This target's site poses a mixed chemical problem. Greasy side chains, including a tryptophan, lie beside a run of acidic ones, and an arginine close by offers the opposite charge. A binder has to cover the greasy part while giving the charged groups suitable partners.

The target is the hydrogenase-1 expression protein HyaE from Alphaproteobacteria, possibly just one domain of it. The binder is a 93-residue minibinder. Every structure and outcome described here was computed, and nothing was measured in a lab.

Target sequence: MFSPLFASIIERHDYAVCDEGAVAACAAREEFSVLFLAGDADRLMESNDVAVIFPELIKAFGGRLTPIVVARESERVLQRKYRFSAFPALVFLKRGEYLGAISRVRDWADYIEEISEILGREPSEPPPFKLPGQQKGAVDAHHHEHHEHE

Starting binder sequence: QTSRIEFFLRFRRRFRRNKKARRVLHQTMLIRDQFESASDGGGDDDSRARFFRALLFLYRRFRYLLRDDDDDDDDDEGVIDDFREFLTFVIFD

Predicted complex (target, then binder):
Amino acid sequence: MFSPLFASIIERHDYAVCDEGAVAACAAREEFSVLFLAGDADRLMESNDVAVIFPELIKAFGGRLTPIVVARESERVLQRKYRFSAFPALVFLKRGEYLGAISRVRDWADYIEEISEILGREPSEPPPFKLPGQQKGAVDAHHHEHHEHE
Amino acid sequence: QTSRIEFFLRFRRRFRRNKKARRVLHQTMLIRDQFESASDGGGDDDSRARFFRALLFLYRRFRYLLRDDDDDDDDDEGVIDDFREFLTFVIFD
Repeated sequence: MFSPLFASIIERHDYAVCDEGAVAACAAREEFSVLFLAGDADRLMESNDVAVIFPELIKAFGGRLTPIVVARESERVLQRKYRFSAFPALVFLKRGEYLGAISRVRDWADYIEEISEILGREPSEPPPFKLPGQQKGAVDAHHHEHHEHE
Repeated sequence: QTSRIEFFLRFRRRFRRNKKARRVLHQTMLIRDQFESASDGGGDDDSRARFFRALLFLYRRFRYLLRDDDDDDDDDEGVIDDFREFLTFVIFD
């Protein structure tokens, strides 16, 4: 469930809320998409910070970014796919292919600078990420602790 | 020209470690967002009065939270003035 603040923002801007399959289908049709993975706003104060920032980022890029809000139940599978470190996160795609991600809150100038750089990239694989079974020092791909940390 | 988002981020940074104050900030943004949706640019006097009353309540709650913070005569006047400026921006933007 989205926070009251984010739910209000989604409604006012008529943002699409998409599960994993719908994200793939929609993003493949668009030159640039930005996925918003809000995380659990009851635990993450930054979830609402990015929710406030998100519409302004869309406006700042003049319609170049198609906004896609990720359904809460699809957030973890897409975190695995795109290998970003924390919620809330913004994931940028070109024709459905990964360009880059921003986790955590940035200052406004940093958002503009980082997104502009991301949009100039060629699609690539997401970076290595510390998840069960992938990271060096994941001594315990076969141990409890990996499954508990994510 | 300072935008609403820059004021929001400035106040968020100032209160990064005060969860109660950040919640008030988020609630201010919710009230503004709901006012914009309901008013659609033409709100009547009753809607405007409810909007201002809600913001006044949040302003009073914010001042209370400052007294409840790790107090002492810290620079509360500056913080209160910053929040007043933010509310003015929310009202007139």

In the starting model, two binder helices do the work. On helix 1, I5, F8 and L9 cover the target's V52, I53 and W108, while R12 forms salt bridges with the target's E46 and D49. On helix 2, R22 pairs with D49, L30 covers P4 and L5, and D33 and E36 pair with the target's own R12. Each round below was tested against the parent sequence, the best design up to that point.

## Round 1: F8Y/L30F

Following F8Y on helix 1 and L30F on helix 2, the complex with the target was predicted to be about equally stable, so the parent sequence stayed as it was. Y8 kept F8's packing on D49 and V52 and added an H-bond to D49. F30 still covered P4 and L5 and also reached S8. These extra contacts may simply have been too modest to matter.

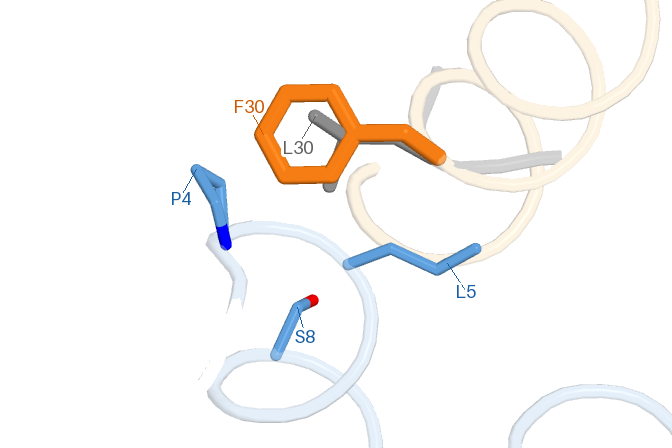
Close-up of L30F near the target's P4, L5 and S8, with the old side chain in gray, the new one in orange and the target's residues in blue. Here and below, any dashes link polar atoms that lie close in one sampled model; a bond that most other predictions lack is treated as absent in the text.

## Round 2: F8Y/R22Q/D76P

Relative to the parent sequence, F8Y/R22Q/D76P seemed to favor complex formation in the prediction, and all three swaps were carried forward. Y8 again added an H-bond to D49. On helix 2, Q22 gave up R22's salt bridge with D49 but still packed on M45. P76, on helix 4, touched nothing on the target, as D76 had before it. The contacts don't show which swap deserves the credit.

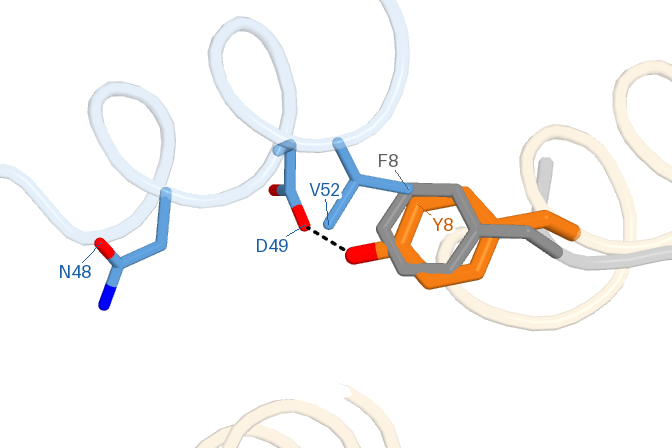
Close-up of F8Y near the target's N48, D49 and V52.

## Round 3: Y8L/E36V

Tagged Y8L/E36V, the binder was now predicted to bind the target far less readily, and the parent sequence stood. L8 packed on D49 and V52 and gained I53, but lost the H-bond to D49. On helix 2, V36 lost E36's salt bridge with the target's R12 and had little contact left. A likely reason is that greasy side chains cannot replace polar and charged partners here.

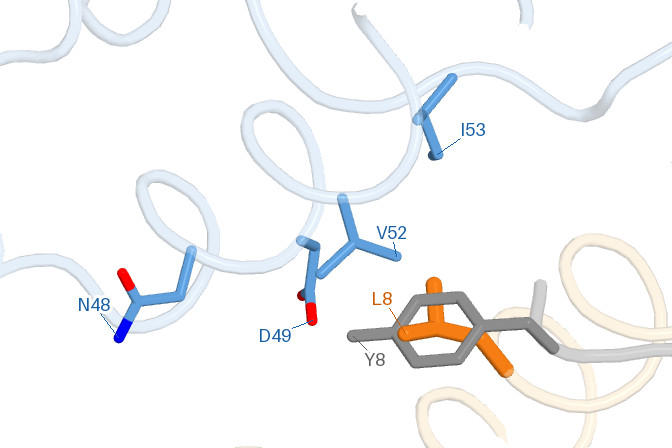
Close-up of Y8L near the target's N48, D49, V52 and I53.

## Round 4: Q22R/D33T/R48F

For the Q22R/D33T/R48F variant, the interface was expected to bind about as well as before, and the parent sequence was kept. R22 packed on M45, just as Q22 had. T33 still packed on S8, I9 and the target's R12, but lost D33's H-bond to S8 and its salt bridge with that arginine. F48, on helix 3, had no target contact, like R48. The binder's D40 picked up a salt bridge with the target's R12, which may have offset the lost charge at 33.

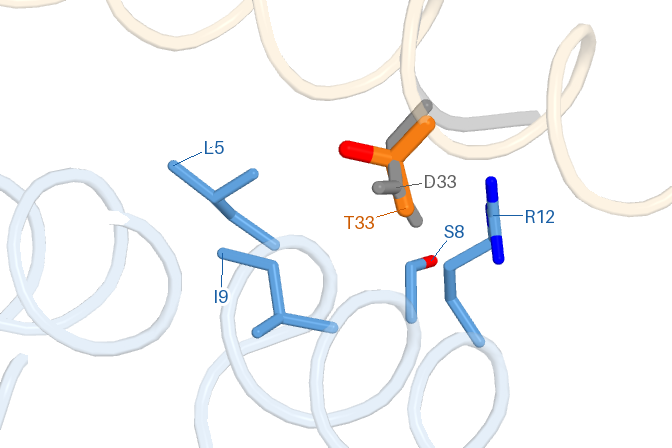
Close-up of D33T near the target's L5, S8, I9 and R12.

## Round 5: L9F/R12M/R13E

Here's my read on L9F/R12M/R13E, all on helix 1: probably a large loss in predicted affinity, so none was kept. F9 held L9's contacts with I53, D107 and W108 and added Y111. M12 still packed on D49 and V105, but R12's salt bridges with E46 and D49 were gone. At 13, a salt bridge with D107 became two negative charges side by side. Losing positive charge against an acidic patch is the likeliest reason.

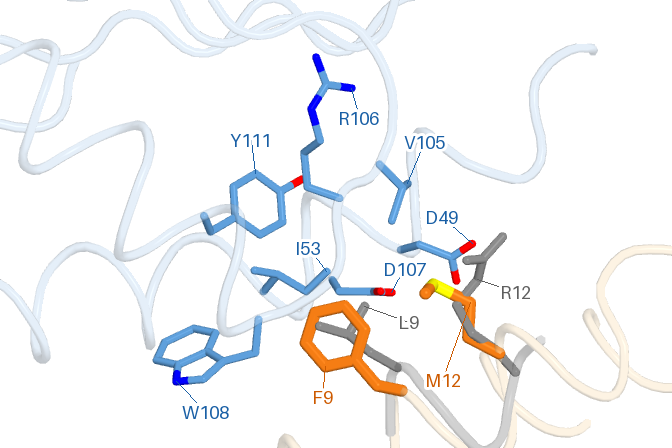
Close-up of L9F and R12M near the target's D49, I53, V105, R106, D107, W108 and Y111.

## Round 6: R12F/R13H/S37E

Following R12F/R13H/S37E, the complex was predicted to be far less stable, and the parent sequence remained. R12 had paired with E46 and D49, R13 with D107, and S37, on helix 2, had only grazed the target's R12. The model never settled on a placement for this variant, so its new contacts can't be read. The loss of R12's charge probably contributed.

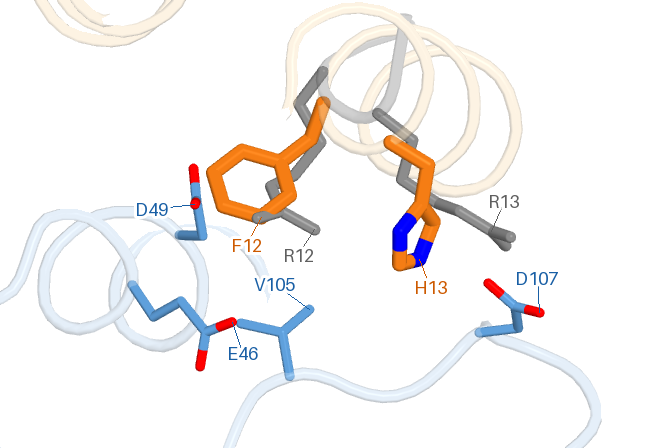
Close-up of R12F and R13H, with the variant laid onto the parent's pose, near the target's E46, D49, V105 and D107.

## Round 7: T2I/R13Y/H26K

Relative to the parent sequence, T2I/R13Y/H26K seemed to strongly disfavor complex formation in the prediction, and it was dropped. T2 had no steady target contact. R13 had its salt bridge with D107, and H26, on helix 2, packed on M45 and N48 and H-bonded to D49. No trustworthy docked arrangement emerged for the variant. Tyrosine carries no charge to offer D107, which may be part of the reason.

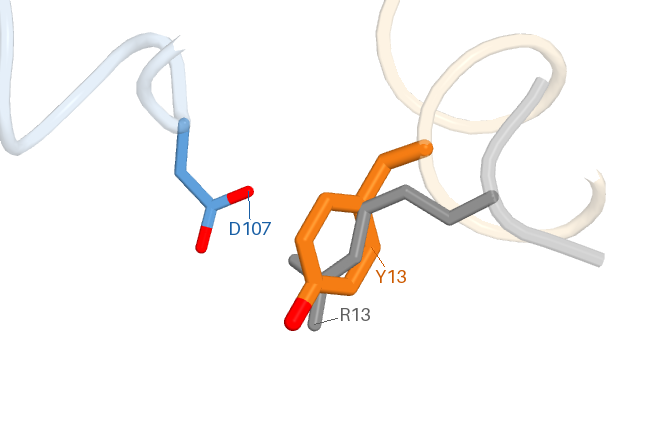
Close-up of R13Y, with the variant laid onto the parent's pose, near the target's D107.

## Round 8: T2Y/M29Y

Tagged T2Y/M29Y, the binder was now predicted to bind much less readily, so the parent sequence was unchanged. Y2 made no steady target contact, and neither had T2. On helix 2, M29 had packed on both L5 and V52, while Y29 kept only V52. H26 picked up L5 instead. Tyrosine's bulk and polarity may suit this greasy spot poorly, though the contact change looks small for so large a drop.

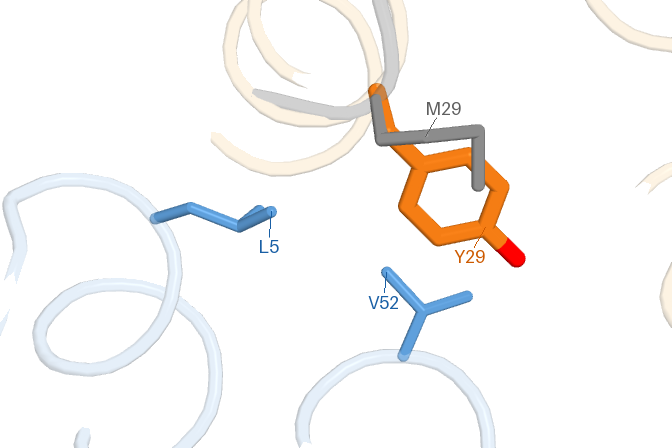
Close-up of M29Y near the target's L5 and V52.

## Round 9: Y8F/L9V

For the Y8F/L9V variant, the interface was expected to bind far worse, and neither swap was kept. F8 packed on D49 and V52 and gained I53, but lost the H-bond to D49. V9 kept I53 and D107 but lost L9's contact with W108, plausibly because valine is smaller. The binder's R12 also lost its salt bridge with E46.

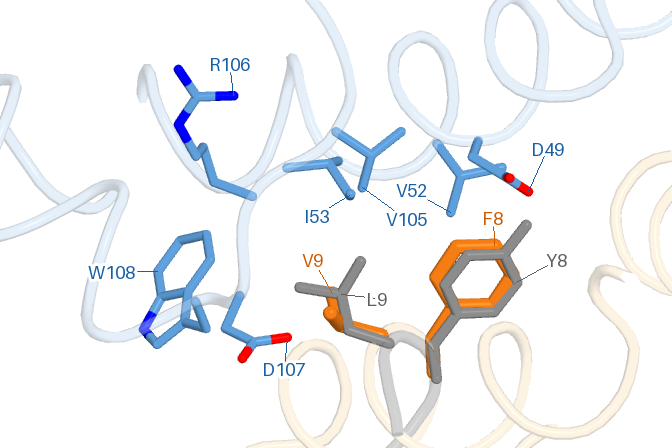
Close-up of L9V and Y8F near the target's D49, V52, I53, V105, R106, D107 and W108.

## Round 10: E6I/Y8S/E36D

Here's my read on E6I/Y8S/E36D: probably a large loss in predicted affinity, with the parent sequence retained. E6 had packed on W108, Y8 on D49 and V52 with its H-bond to D49, and E36 had paired with the target's R12. The variant's pose was too uncertain to show what replaced them. Serine is much smaller than tyrosine, so poorer cover at position 8 is one plausible cause.

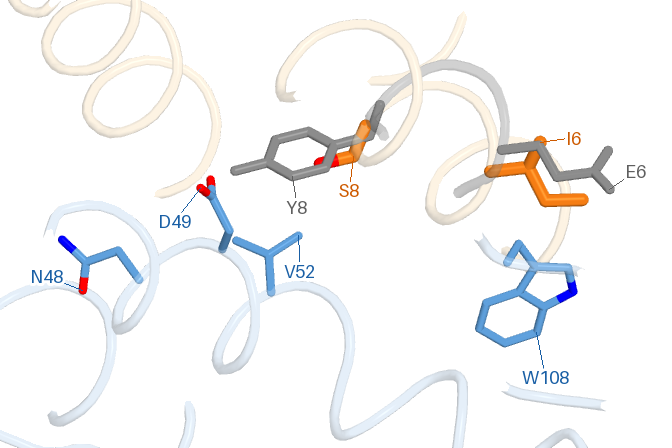
Close-up of Y8S and E6I, with the variant laid onto the parent's pose, near the target's N48, D49, V52 and W108.

## Round 11: Y8W/R12K/Q34M

Following Y8W/R12K/Q34M, the complex was predicted to be far less stable, and the swaps were set aside. W8 kept the packing on D49 and V52 but not the H-bond to D49. K12 held its salt bridge with D49 yet lost the one with E46 and the packing on V105. M34, on helix 2, brushed S8 no more than Q34 had. Size and positive charge alone apparently did not make up for the lost polar contacts.

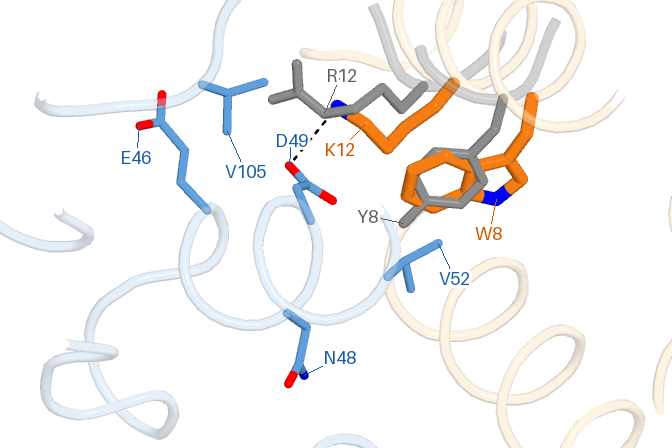
Close-up of Y8W and R12K near the target's E46, N48, D49, V52 and V105.

## Round 12: Q22I/D33H

Relative to the parent sequence, Q22I/D33H seemed to disfavor complex formation in the prediction, and it went no further. I22 still packed on M45. H33 kept only I9, losing D33's H-bond to S8 and its salt bridge with the target's R12. The binder's R12 also lost E46 and V105. Removing a negative charge that faces an arginine is the likely problem.

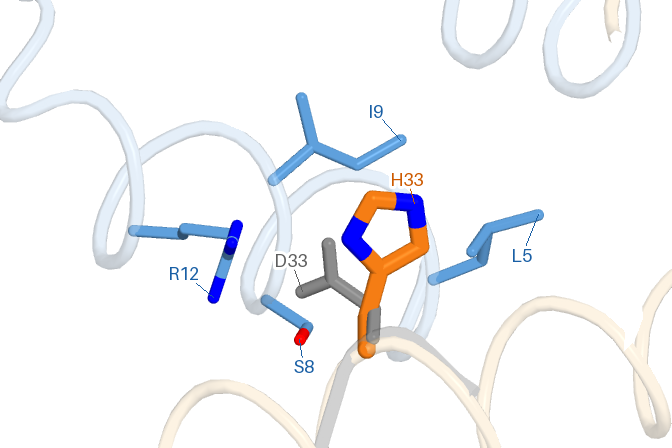
Close-up of D33H near the target's L5, S8, I9 and R12.

## Round 13: R12Y/L30I

Tagged R12Y/L30I, the binder was now predicted to bind far less readily, and the parent sequence held. R12 had its salt bridges with E46 and D49, while L30 covered P4 and L5. No reliable pose came out for the variant, so its contacts stay unknown. Tyrosine cannot supply arginine's positive charge, which probably hurt.

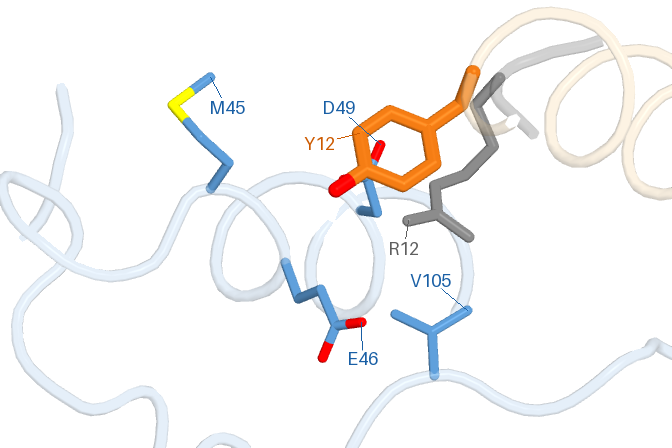
Close-up of R12Y near the target's M45, E46, D49 and V105.

## Round 14: Q1S/A21I

For the Q1S/A21I variant, the interface was expected to bind better, and both swaps were carried forward. Neither S1, in the leading loop, nor I21, on helix 2, touched the target, and the residues they replaced hadn't either. Elsewhere, the binder's R4 gained a salt bridge with E56, and its R12 and E36 gained some packing. How the swaps led to this is not visible in the contacts.

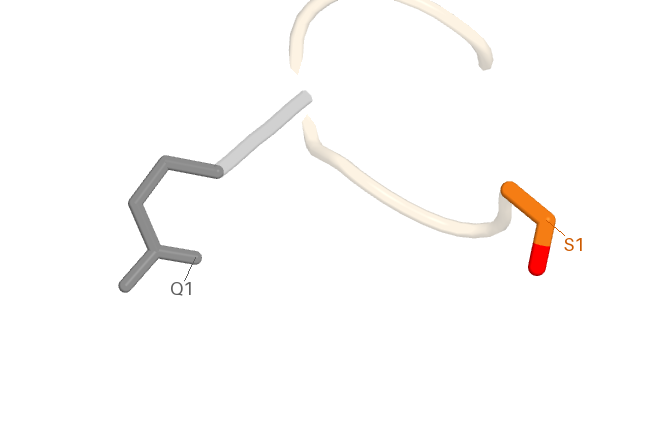
Close-up of Q1S, with the old binder laid onto the new pose and no target residue close enough to be drawn.

## Round 15: L30Y/S39K

Here's my read on L30Y/S39K, both on helix 2: probably a gain in predicted affinity, and both swaps were kept. Y30 held L30's packing on P4 and L5 and added S8, while Q34 gained an H-bond to S8. K39 had no steady target contact, like S39. The larger side chain at 30 may help by covering more of the target, though F30 reached S8 in an earlier parent without a clear benefit.

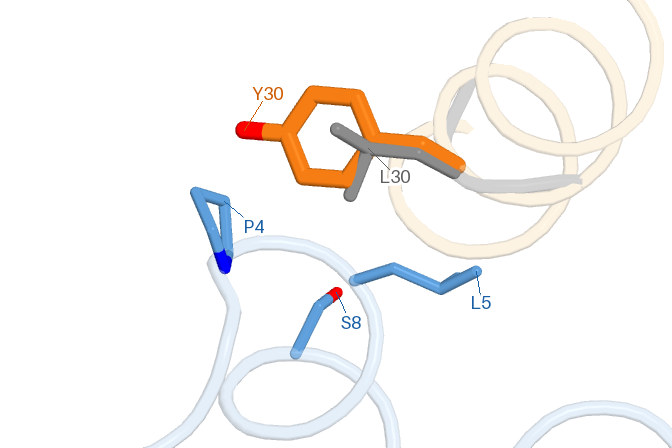
Close-up of L30Y, with the old binder laid onto the new pose, near the target's P4, L5 and S8.

## The final design

The last variant is the best overall, and it was predicted to bind far better than the starting design.

Final binder sequence: STSRIEFYLRFRRRFRRNKKIQRVLHQTMYIRDQFESAKDGGGDDDSRARFFRALLFLYRRFRYLLRDDDDDDDDPEGVIDDFREFLTFVIFD

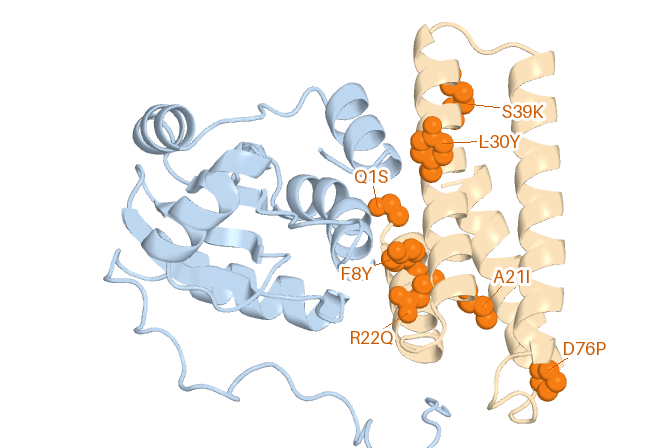
The whole final complex, with the target in pale blue, the binder in pale orange and the side chains that differ from the start as orange spheres.

## What this target wants from a binder

The predictions favor positive charge on helix 1 facing the target's acids. R12 pairs with E46 and D49, and R13 with D107. Every replacement tried at either position came in a variant that fared far worse, including lysine at 12, though always alongside other swaps.

Between those charges, the predictions favor side chains that cover the greasy surface. L9 suits I53 and W108, and both phenylalanine and valine there appeared in much weaker combinations. At 8, tyrosine joins packing to an H-bond with D49. Leucine, serine and tryptophan all came in poor combinations, while phenylalanine was roughly level with tyrosine in one comparison and part of a large loss in another.

On helix 2, acidic side chains suit the target's R12. D33 seems useful but not essential, since threonine roughly held level in company and histidine did not. E36 was never swapped without a large predicted loss, but never alone either. Position 30 favors a large side chain over P4 and L5, with tyrosine the best supported. M29 and H26 are best left alone on the limited evidence here.

The main things to avoid are negative charge beside D107, uncharged replacements for R12, and trading polar partners for purely greasy ones. Some predicted gains also came with swaps that never touch the target, so contacts alone don't tell the whole story.